Client: The site on this DUF309 domain-containing protein from the Cyanobacteriota/Melainabacteria group mixes greasy side chains with acids and bases, across helices and loops. How does a nanobody cover the first without burying the others unpaired?

The target is: MTATLPSNLQDDFLKGIHEFNAREFFECHETLEHVWQEYRQDDRELIQGIIQISVGYYHLLRKNSVGALKLLKRGLWRVEKFAPIYFDLDLSPFIANVSEDVRTTELIEHPPASELRIPRIGFISPSPHC

The starting nanobody is: QVQLVESGGGLVQPGGSLRLSCAASGFTGPPDWAYWVRQAPGKGPEWLSHMIPSIGLIKYTDSVKGRFTISRDNAKNTLYLQMNSLKPDDTAVYYCVAGQVSLGYVSYWGQGTQVTVSS

In silico complex, binder last:
């Protein structure tokens, strides 16, 4: 059971998640920042965390690993507060895979994209048993 | 092939206990995240308990906190849900859900095991 965004922000939120999953990280950041600015409840911290992770991957793929690592870690710290499910997102695979990319980046300065998980953010779907 | 198989369900009286097991196969090691989910007739799924061992995360929904305990046995590649002080409202099909970083970003579901709490 999770909170739901107001209907006027749901389309933009969905767009931001799809941009993340298409690895359009700069666009994801712009889209979700708009949602975050308009949505003033305390649980907007989750949106901020996703934005930070998106910007982190943007920098990581551009070989700015120091800035990327800082943003990925900060974003994870925010997102994990909302695990396992919030805003209909299944956050646990996301958290675990981003955490692995943080560890990879700590061990391999400037890891190539092939060494990174760069997970998609999944929405919780109905049980395959419904 | 990844496969999760729940067992340990059954009929139990109110106040009783059950221990559900979830045997995982096709994983290359212990799950990196795991949940227990239940679905009562005519209701949507309810996420009960969750773990991400690498960050020390274990959480419970309020309705089961203090009564249910999620755990794992890495040697047997098995997840558990210890359920104490069972109530009629706990009657549902219980599913384990889990995944591994090495297998990607998707969660796999078991087939479910029925728990019935009735006098």
């Amino acid at each position: 059971m999770t909170a739901t965004l107001p209907s006027n922000l749901q389309d933009d939120f969905l767009k931001g998640i799809h941009e993340f999953n298409a690895r359009e990280f700069f666009e994801c950041h712009e889209t979700l920042e708009h949602v975050w600015q308009e949505y003033r409840q305390d649980d907007r911290e989750l949106i901020q965390g996703i934005i930070q992770i998106s910007v982190g991957y943007y920098h990581l793929l551009r070989k700015n690993s120091v800035g990327a690592l800082k943003l990925l870690k900060r974003g994870l710290w925010r997102v994990e507060k909302f695990a396992p499910i919030y805003f209909d997102l299944d956050l646990s695979p996301f958290i675990a895979n981003v955490s692995e990319d943080v560890r990879t980046t700590e061990l391999i300065e400037h890891p190539p994209a092939s060494e990174l998980r760069i997970p998609r953010i999944g929405f919780i779907s109905p049980s395959p048993h419904c | 092939q990844v496969q999760l198989v729940e067992s340990g369900g059954g009929l139990v009286q109110p106040g009783g206990s059950l221990r559900l097991s979830c045997a995982a196969s096709g994983f290359t090691g212990p799950p990196d995240w795991a949940y227990w989910v239940r679905q009562a007739p005519g209701k949507g799924p309810e996420w009960l308990s969750h773990m991400i061992p690498s960050i020390g995360l274990i959480k419970y929904t309020d309705s089961v906190k203090g009564r249910f305990t999620i755990s794992r046995d890495n040697a047997k590649n098995t997840l558990y849900l210890q359920m104490n002080s069972l109530k009629p409202d706990d009657t549902a099909v219980y599913y384990c859900v889990a995944g591994q970083v090495s297998l990607g970003y998707v969660s796999y579901w078991g087939q479910g095991t029925q728990v019935t709490v009735s006098s």

Consultant: We can compare mutations, numbering each chain sequentially rather than by an antibody scheme. All structures and binding effects here are model predictions, not experimental findings.

Client: What do Trp33Leu and Tyr35His do in CDR1?

Consultant: They are predicted to impair binding, and the starting design stays. Trp33 covers the target's Ser92, Pro93 and Ala96, while Tyr35 hydrogen-bonds to Asp90. Smaller replacements may leave gaps, but no reliable pose emerges to confirm that.

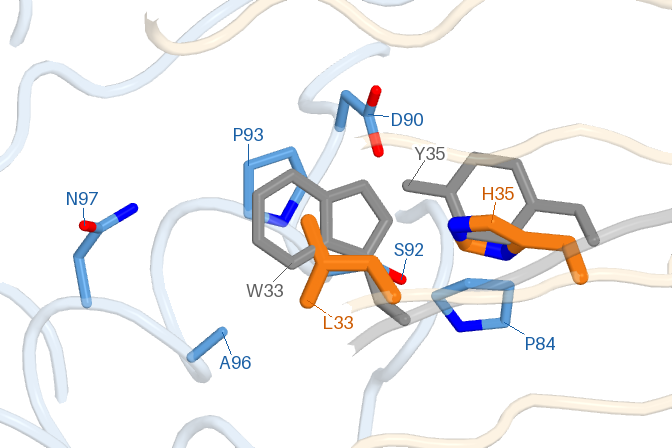
Tyr35His and Trp33Leu near Asp90, Ser92 and Pro93, with old side chains gray, new ones orange and target residues blue. The close-ups each come from a single predicted structure, whose polar contacts are dashed; the text goes by what most predictions agree on, which may be fewer bonds.

Client: And Ser54Leu, in CDR2?

Consultant: It is predicted to boost binding greatly, giving a new working design. Serine only grazes the target's Arg103, whereas leucine lies against Ser99, Glu100 and Arg103. It probably buries the carbon stems of those charged residues, outweighing a lost hydrogen bond from binder Tyr105 to Arg120.

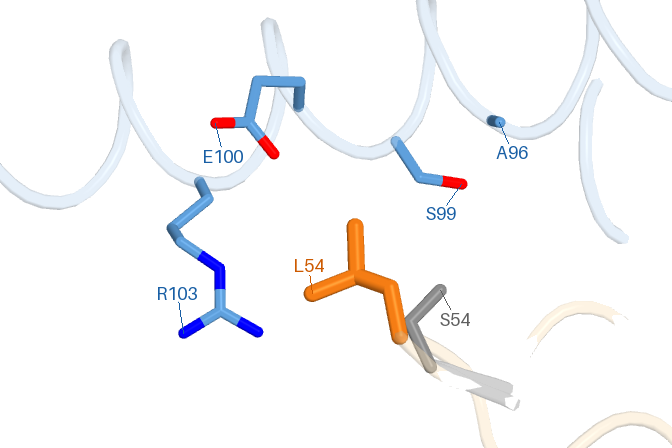
Ser54Leu beside the target's Ser99, Glu100 and Arg103.

Client: How about Tyr35Arg with Tyr105Gln in CDR3?

Consultant: Computed binding goes up, and both are kept. Arg35 turns the hydrogen bond with the target's Asp90 into a salt bridge and also bonds to Ser92, though binder Ser107 releases Asp90. Gln105 adds contact with Pro93 and trades a bond to Arg117's backbone for one to Arg120's. Either mutation could be responsible.

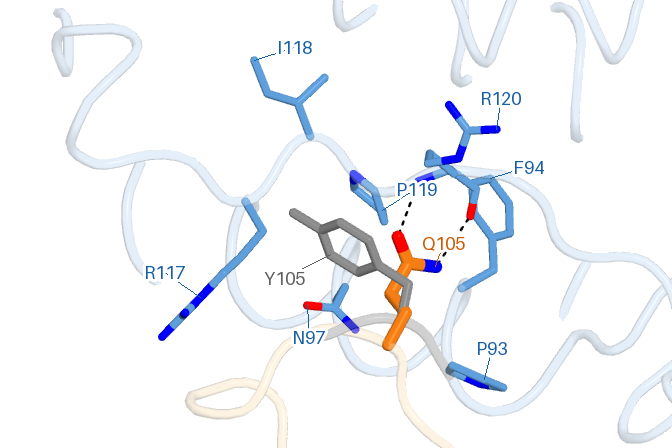
Tyr105Gln among the target's Pro93, Arg117, Pro119 and Arg120.

Client: What of Arg35Lys, plus Val101Gln and Gly104Ser in CDR3?

Consultant: That combination underperforms in silico and is dropped. Lys35 keeps the salt bridge but loses Ser92. Gln101 hydrogen-bonds to Asn97 but gives up Ala96 and a backbone bond to Arg117, while Ser104 finds no lasting partner. Binder Gln105 also leaves Pro119 and Arg120, losses that a new salt bridge from binder Asp32 to Arg117 apparently cannot offset.

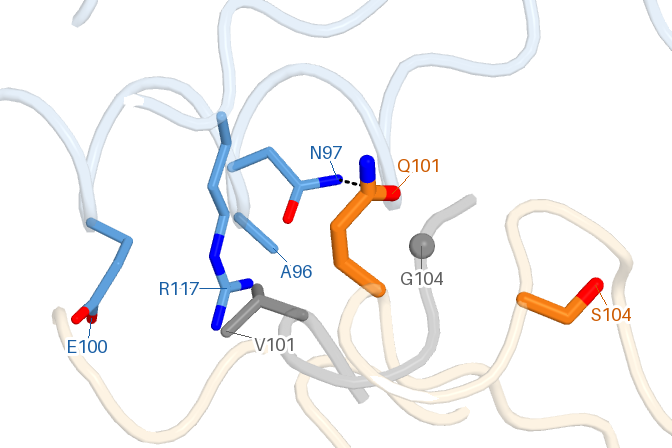
Val101Gln and Gly104Ser near the target's Ala96, Asn97 and Arg117.

Client: Take Ile52Val and Lys59Tyr in CDR2, with Ser102Asp in CDR3.

Consultant: Computed binding goes down sharply, so none is kept. The shorter Val52 leaves the target's Ile95 and Ala96 for Ser92. Tyr59 rests on Pro84, forfeiting lysine's hydrogen bonds to the Lys81 and Ala83 backbone. Asp102 pairs with Arg117, but an exposed salt bridge may earn little against competing water.

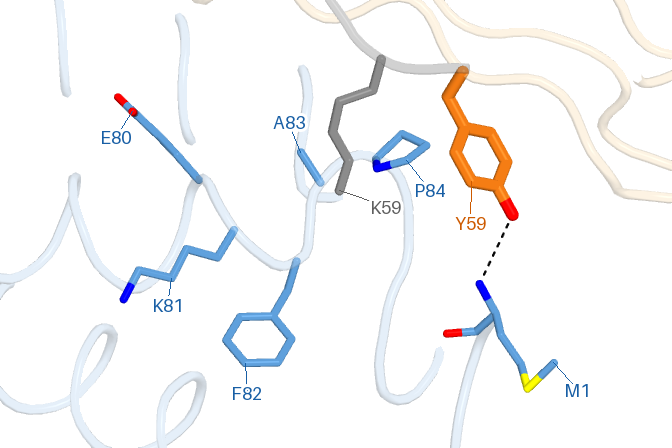
Lys59Tyr beside the target's Lys81, Ala83 and Pro84.

Client: Suppose we combine Arg35Gly, Gly104Thr and Gln105Leu.

Consultant: They are predicted to diminish binding severely and are discarded. Gly35 abandons the target's Asp90 and Ser92, and Thr104 holds nothing steadily. Leu105 merely brushes Pro93 and Arg120, lacking glutamine's amide for the backbone bond. Stripping polar partners from both regions plausibly explains the drop.

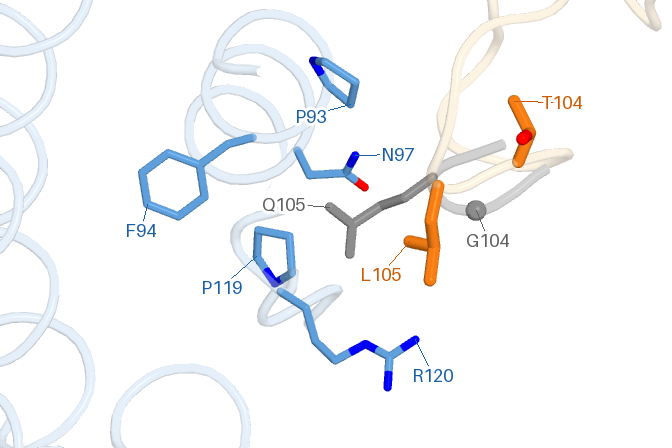
Gln105Leu and Gly104Thr near the target's Pro93, Asn97 and Arg120.

Client: What happens with Arg35Val, Ile52Thr and, in CDR3, Ser107His?

Consultant: This set outperforms in silico and becomes the working design. Val35 surrenders the salt bridge, but His107 now hydrogen-bonds to the target's Asp90 and touches Pro93. Thr52, branched like isoleucine, retains Ile95 and Ala96, and binder Leu54 regains Arg103. Asp90 can seemingly be served from either loop, though no mutation earns individual credit.

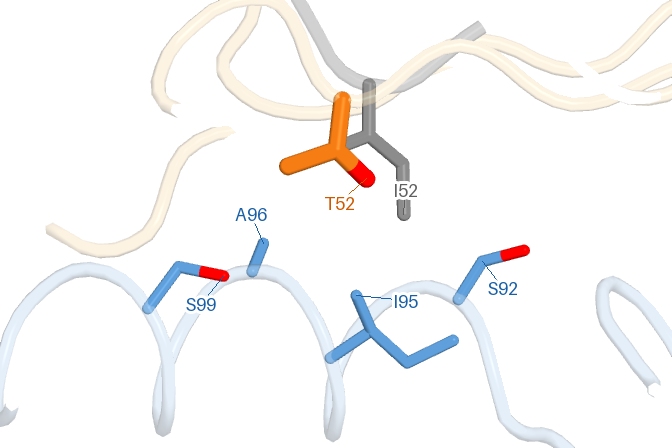
Ile52Thr beside the target's Ser92, Ile95 and Ala96.

Client: And Thr52Phe with Gln105Ile?

Consultant: The pair is predicted to impair binding heavily and is set aside. There is no dependable pose to inspect. Phenylalanine may crowd the target's Ile95 and Ala96, and isoleucine's side chain cannot hydrogen-bond to Arg120's backbone.

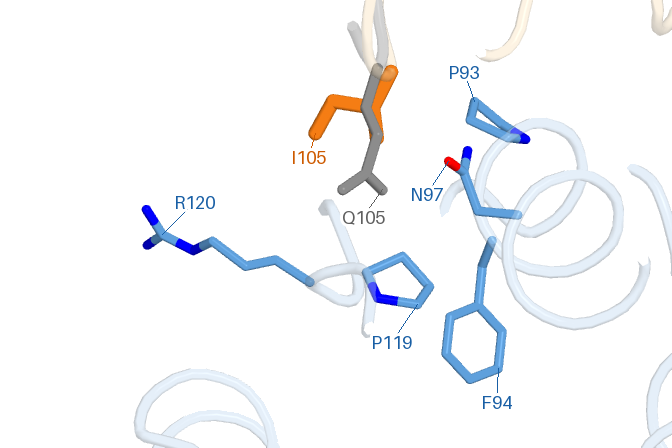
Gln105Ile near the target's Pro93, Pro119 and Arg120.

Client: What about Trp33His, Gln105Trp and CDR2's Ile55His?

Consultant: Computed binding goes far down, leaving the working design unchanged. The complex is too uncertain to read. The mutations shrink the ring over the target's Pro93, replace a slim amide with bulk near Arg120, and put polarity against Leu76; any could be costly.

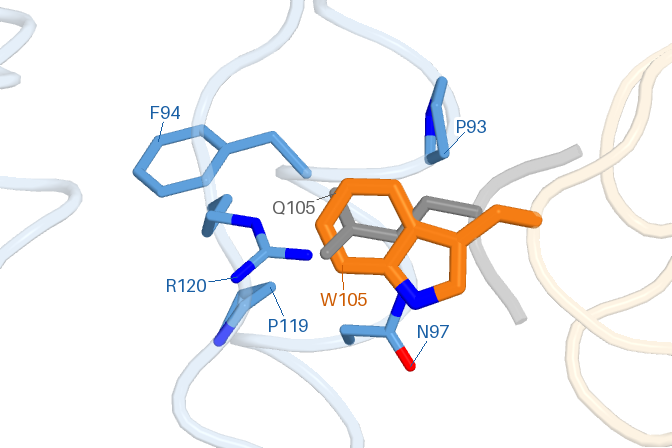
Gln105Trp near the target's Pro93, Pro119 and Arg120.

Client: How do His50Asn and Leu54Tyr fare in CDR2?

Consultant: Computed binding is about level, and neither is adopted. Asn50 keeps the target's Pro84 but loses Ala83 and Ser92. Tyr54 moves from Ser99 and Arg103 to Leu76 and Glu80, and binder Thr52 leaves Ile95 and Ala96 to bond with Glu80. The loop seems to exchange one foothold for a comparable one.

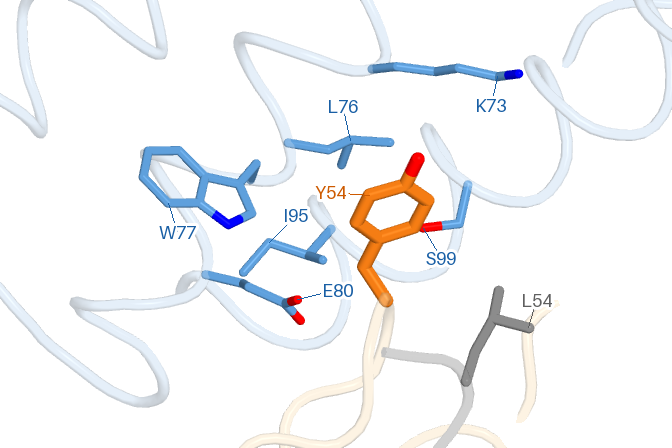
Leu54Tyr near the target's Leu76, Glu80 and Ser99, with the old binder laid onto the new pose.

Client: Consider Lys59Asn with Ser102Leu.

Consultant: They underperform badly in silico and are not retained. Asn59 bonds to the target's Glu80 and Ala83 backbone instead of Lys81's, while Leu102, like serine, scarcely reaches Arg117. Binder Gln105 loses some contact with Arg120. Lysine's reach or charge may matter, but the contacts hardly explain so large a drop.

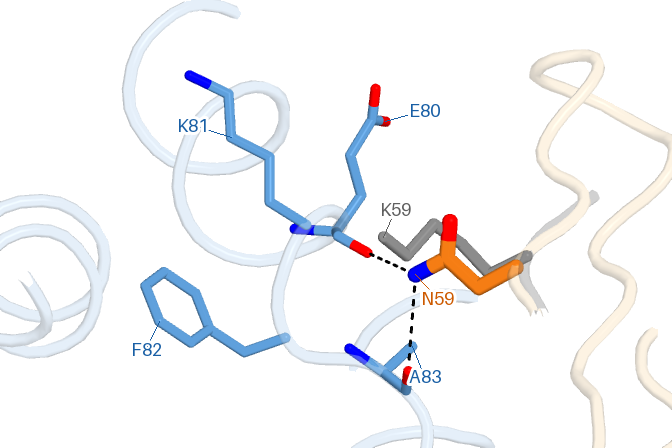
Lys59Asn beside the target's Glu80, Lys81 and Ala83.

Client: What comes of Val101Ala with Leu57Phe in CDR2?

Consultant: They are predicted to diminish binding greatly, so we keep neither. Phe57 holds the target's Glu80 but loses Ile95, and binder Thr52 slips off Ile95 and Ala96. Ala101 gains a backbone bond to Arg117 but no longer nestles against it. Reduced nonpolar burial is a plausible cause.

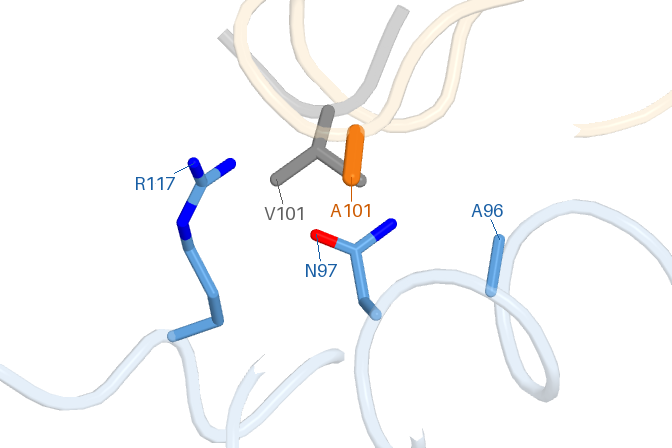
Val101Ala beside the target's Ala96, Asn97 and Arg117.

Client: And Trp33Leu, His50Glu and Leu54Pro together?

Consultant: Computed binding goes down steeply, no trustworthy pose forms, and the working design stands. The rings flanking the target's Ser92 disappear, glutamate may bring negative charge near Asp90, and proline could distort CDR2. Their effects cannot be separated.

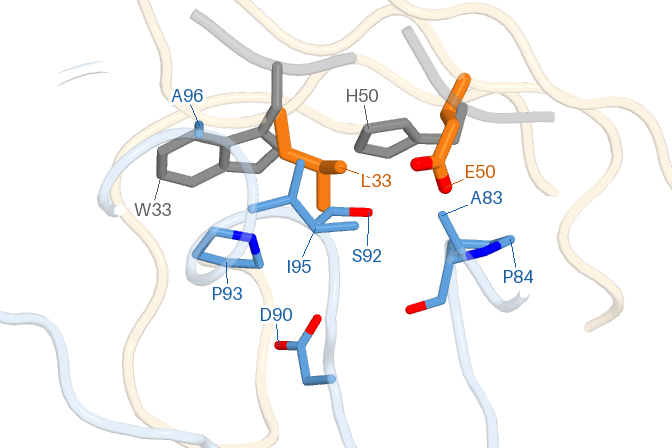
His50Glu and Trp33Leu near the target's Pro84, Ser92 and Pro93, with the variant laid onto the earlier design's pose.

Client: How about Leu54Ile, Ile55Leu and Ser102Pro?

Consultant: These are predicted to impair binding and are left out. Ile54 swaps the target's Arg103 for Leu76, Leu55 shifts from Leu76 to Trp77 and Glu80, and Pro102 remains marginal. Binder Thr52 again trades Ile95 and Ala96 for Glu80. Shape may matter here even when greasiness is preserved.

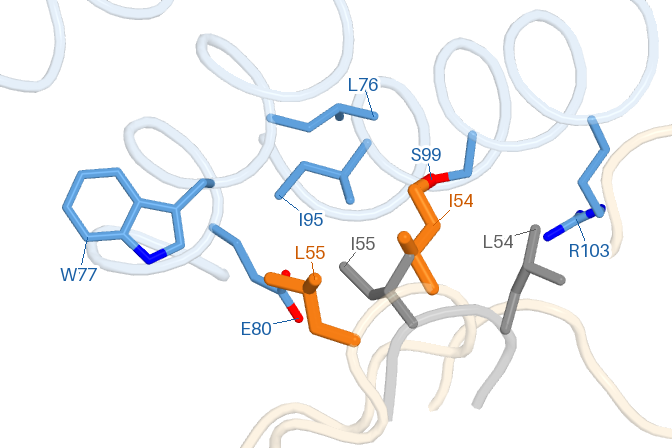
Leu54Ile and Ile55Leu near the target's Leu76, Trp77 and Ser99, with the old binder laid onto the new pose.

Client: What do Ser102Glu, Gln105Tyr and His107Ser do?

Consultant: They underperform by a wide margin in silico and are rejected. Ser107 loses the target's Asp90, which Val35 cannot hydrogen-bond in its place. Tyr105 exchanges Arg120's backbone for Arg117's and leaves Pro93. Glu102 forms no salt bridge with Arg117, so little seems to compensate.

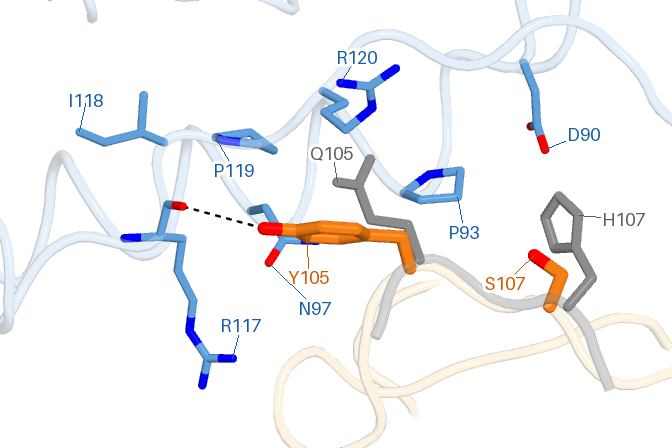
Gln105Tyr and His107Ser near the target's Asp90, Pro93 and Arg120.

Client: And Val101Ile alone?

Consultant: Computed binding is essentially unchanged, so valine stays. Isoleucine preserves contact with the target's Ala96, Asn97 and Arg117 and adds Glu100. There appears to be room for the extra carbon, but little reward.

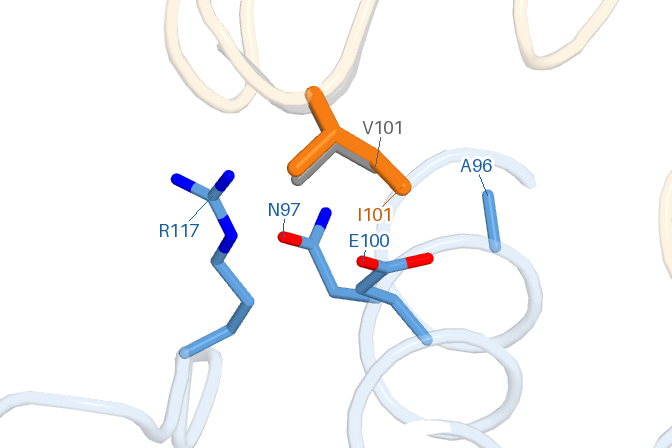
Val101Ile among the target's Ala96, Asn97, Glu100 and Arg117.

Client: What about His50Leu with His107Tyr?

Consultant: They are predicted to diminish binding drastically, and both histidines stay. No credible pose results. Leucine cannot reproduce His50's hydrogen bond to the target's Ser92, and tyrosine may be too long to fit against Asp90.

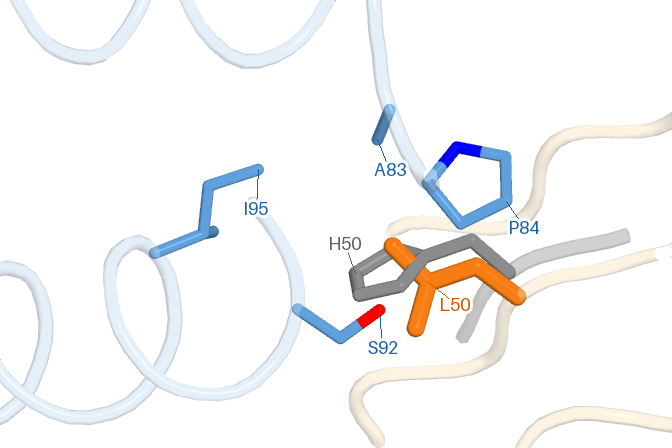
His50Leu near the target's Ala83, Pro84 and Ser92.

Client: Then Val35Tyr, Thr52Ile and CDR3's Val106Pro?

Consultant: Computed binding goes down, and they are not carried forward. Tyr35 and Ile52 both gain the target's Ser92, but binder His50 loses contact there and Leu54 leaves Arg103. Neither residue at 106 engages the target steadily. Added bulk may displace neighbors, or proline may reshape CDR3.

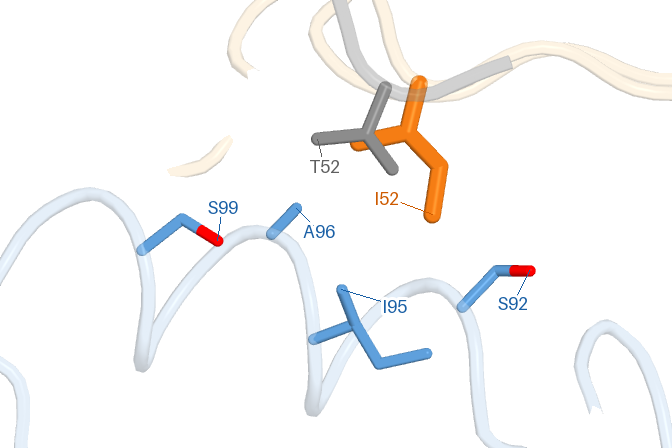
Thr52Ile beside the target's Ser92, Ile95 and Ala96.

Client: Which design is best overall?

Consultant: The one carrying Tyr35Val, Ile52Thr, Ser54Leu, Tyr105Gln and Ser107His relative to the start. It is predicted to improve binding greatly, with a confidently modelled interface.

Its sequence is: QVQLVESGGGLVQPGGSLRLSCAASGFTGPPDWAVWVRQAPGKGPEWLSHMTPLIGLIKYTDSVKGRFTISRDNAKNTLYLQMNSLKPDDTAVYYCVAGQVSLGQVHYWGQGTQVTVSS

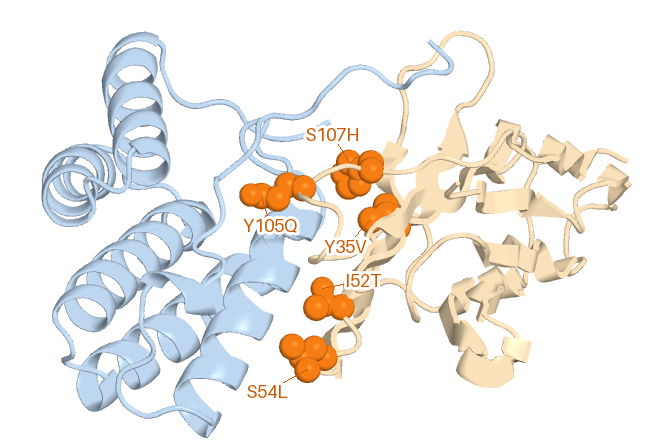
The whole final complex, target pale blue and binder pale orange, with side chains that differ from the start as orange spheres.

Client: So what does this target want?

Consultant: The predictions favor covering its Ser92 to Arg103 stretch with binder Trp33, a compact branched residue at 52, leucines at 54 and 57, and valine or isoleucine at 101. Leu54 is the only gain isolated by a single mutation.

They also favor well-placed polar partners: His107 or Arg35 for the target's Asp90, Gln105 for Arg120's backbone, Lys59 for Lys81's, and His50 for Ser92. Framework Trp47 rests against Pro84, Ile85 and Ile124, and Trp109 against Ser127 to His129, though neither is varied.

The warnings come from combined mutations, so they are less certain. The predictions argue against shrinking Trp33, leaving Asp90 unpartnered, putting greasy or aromatic residues at 105, and counting on an acid at 102 to make up for contacts lost elsewhere.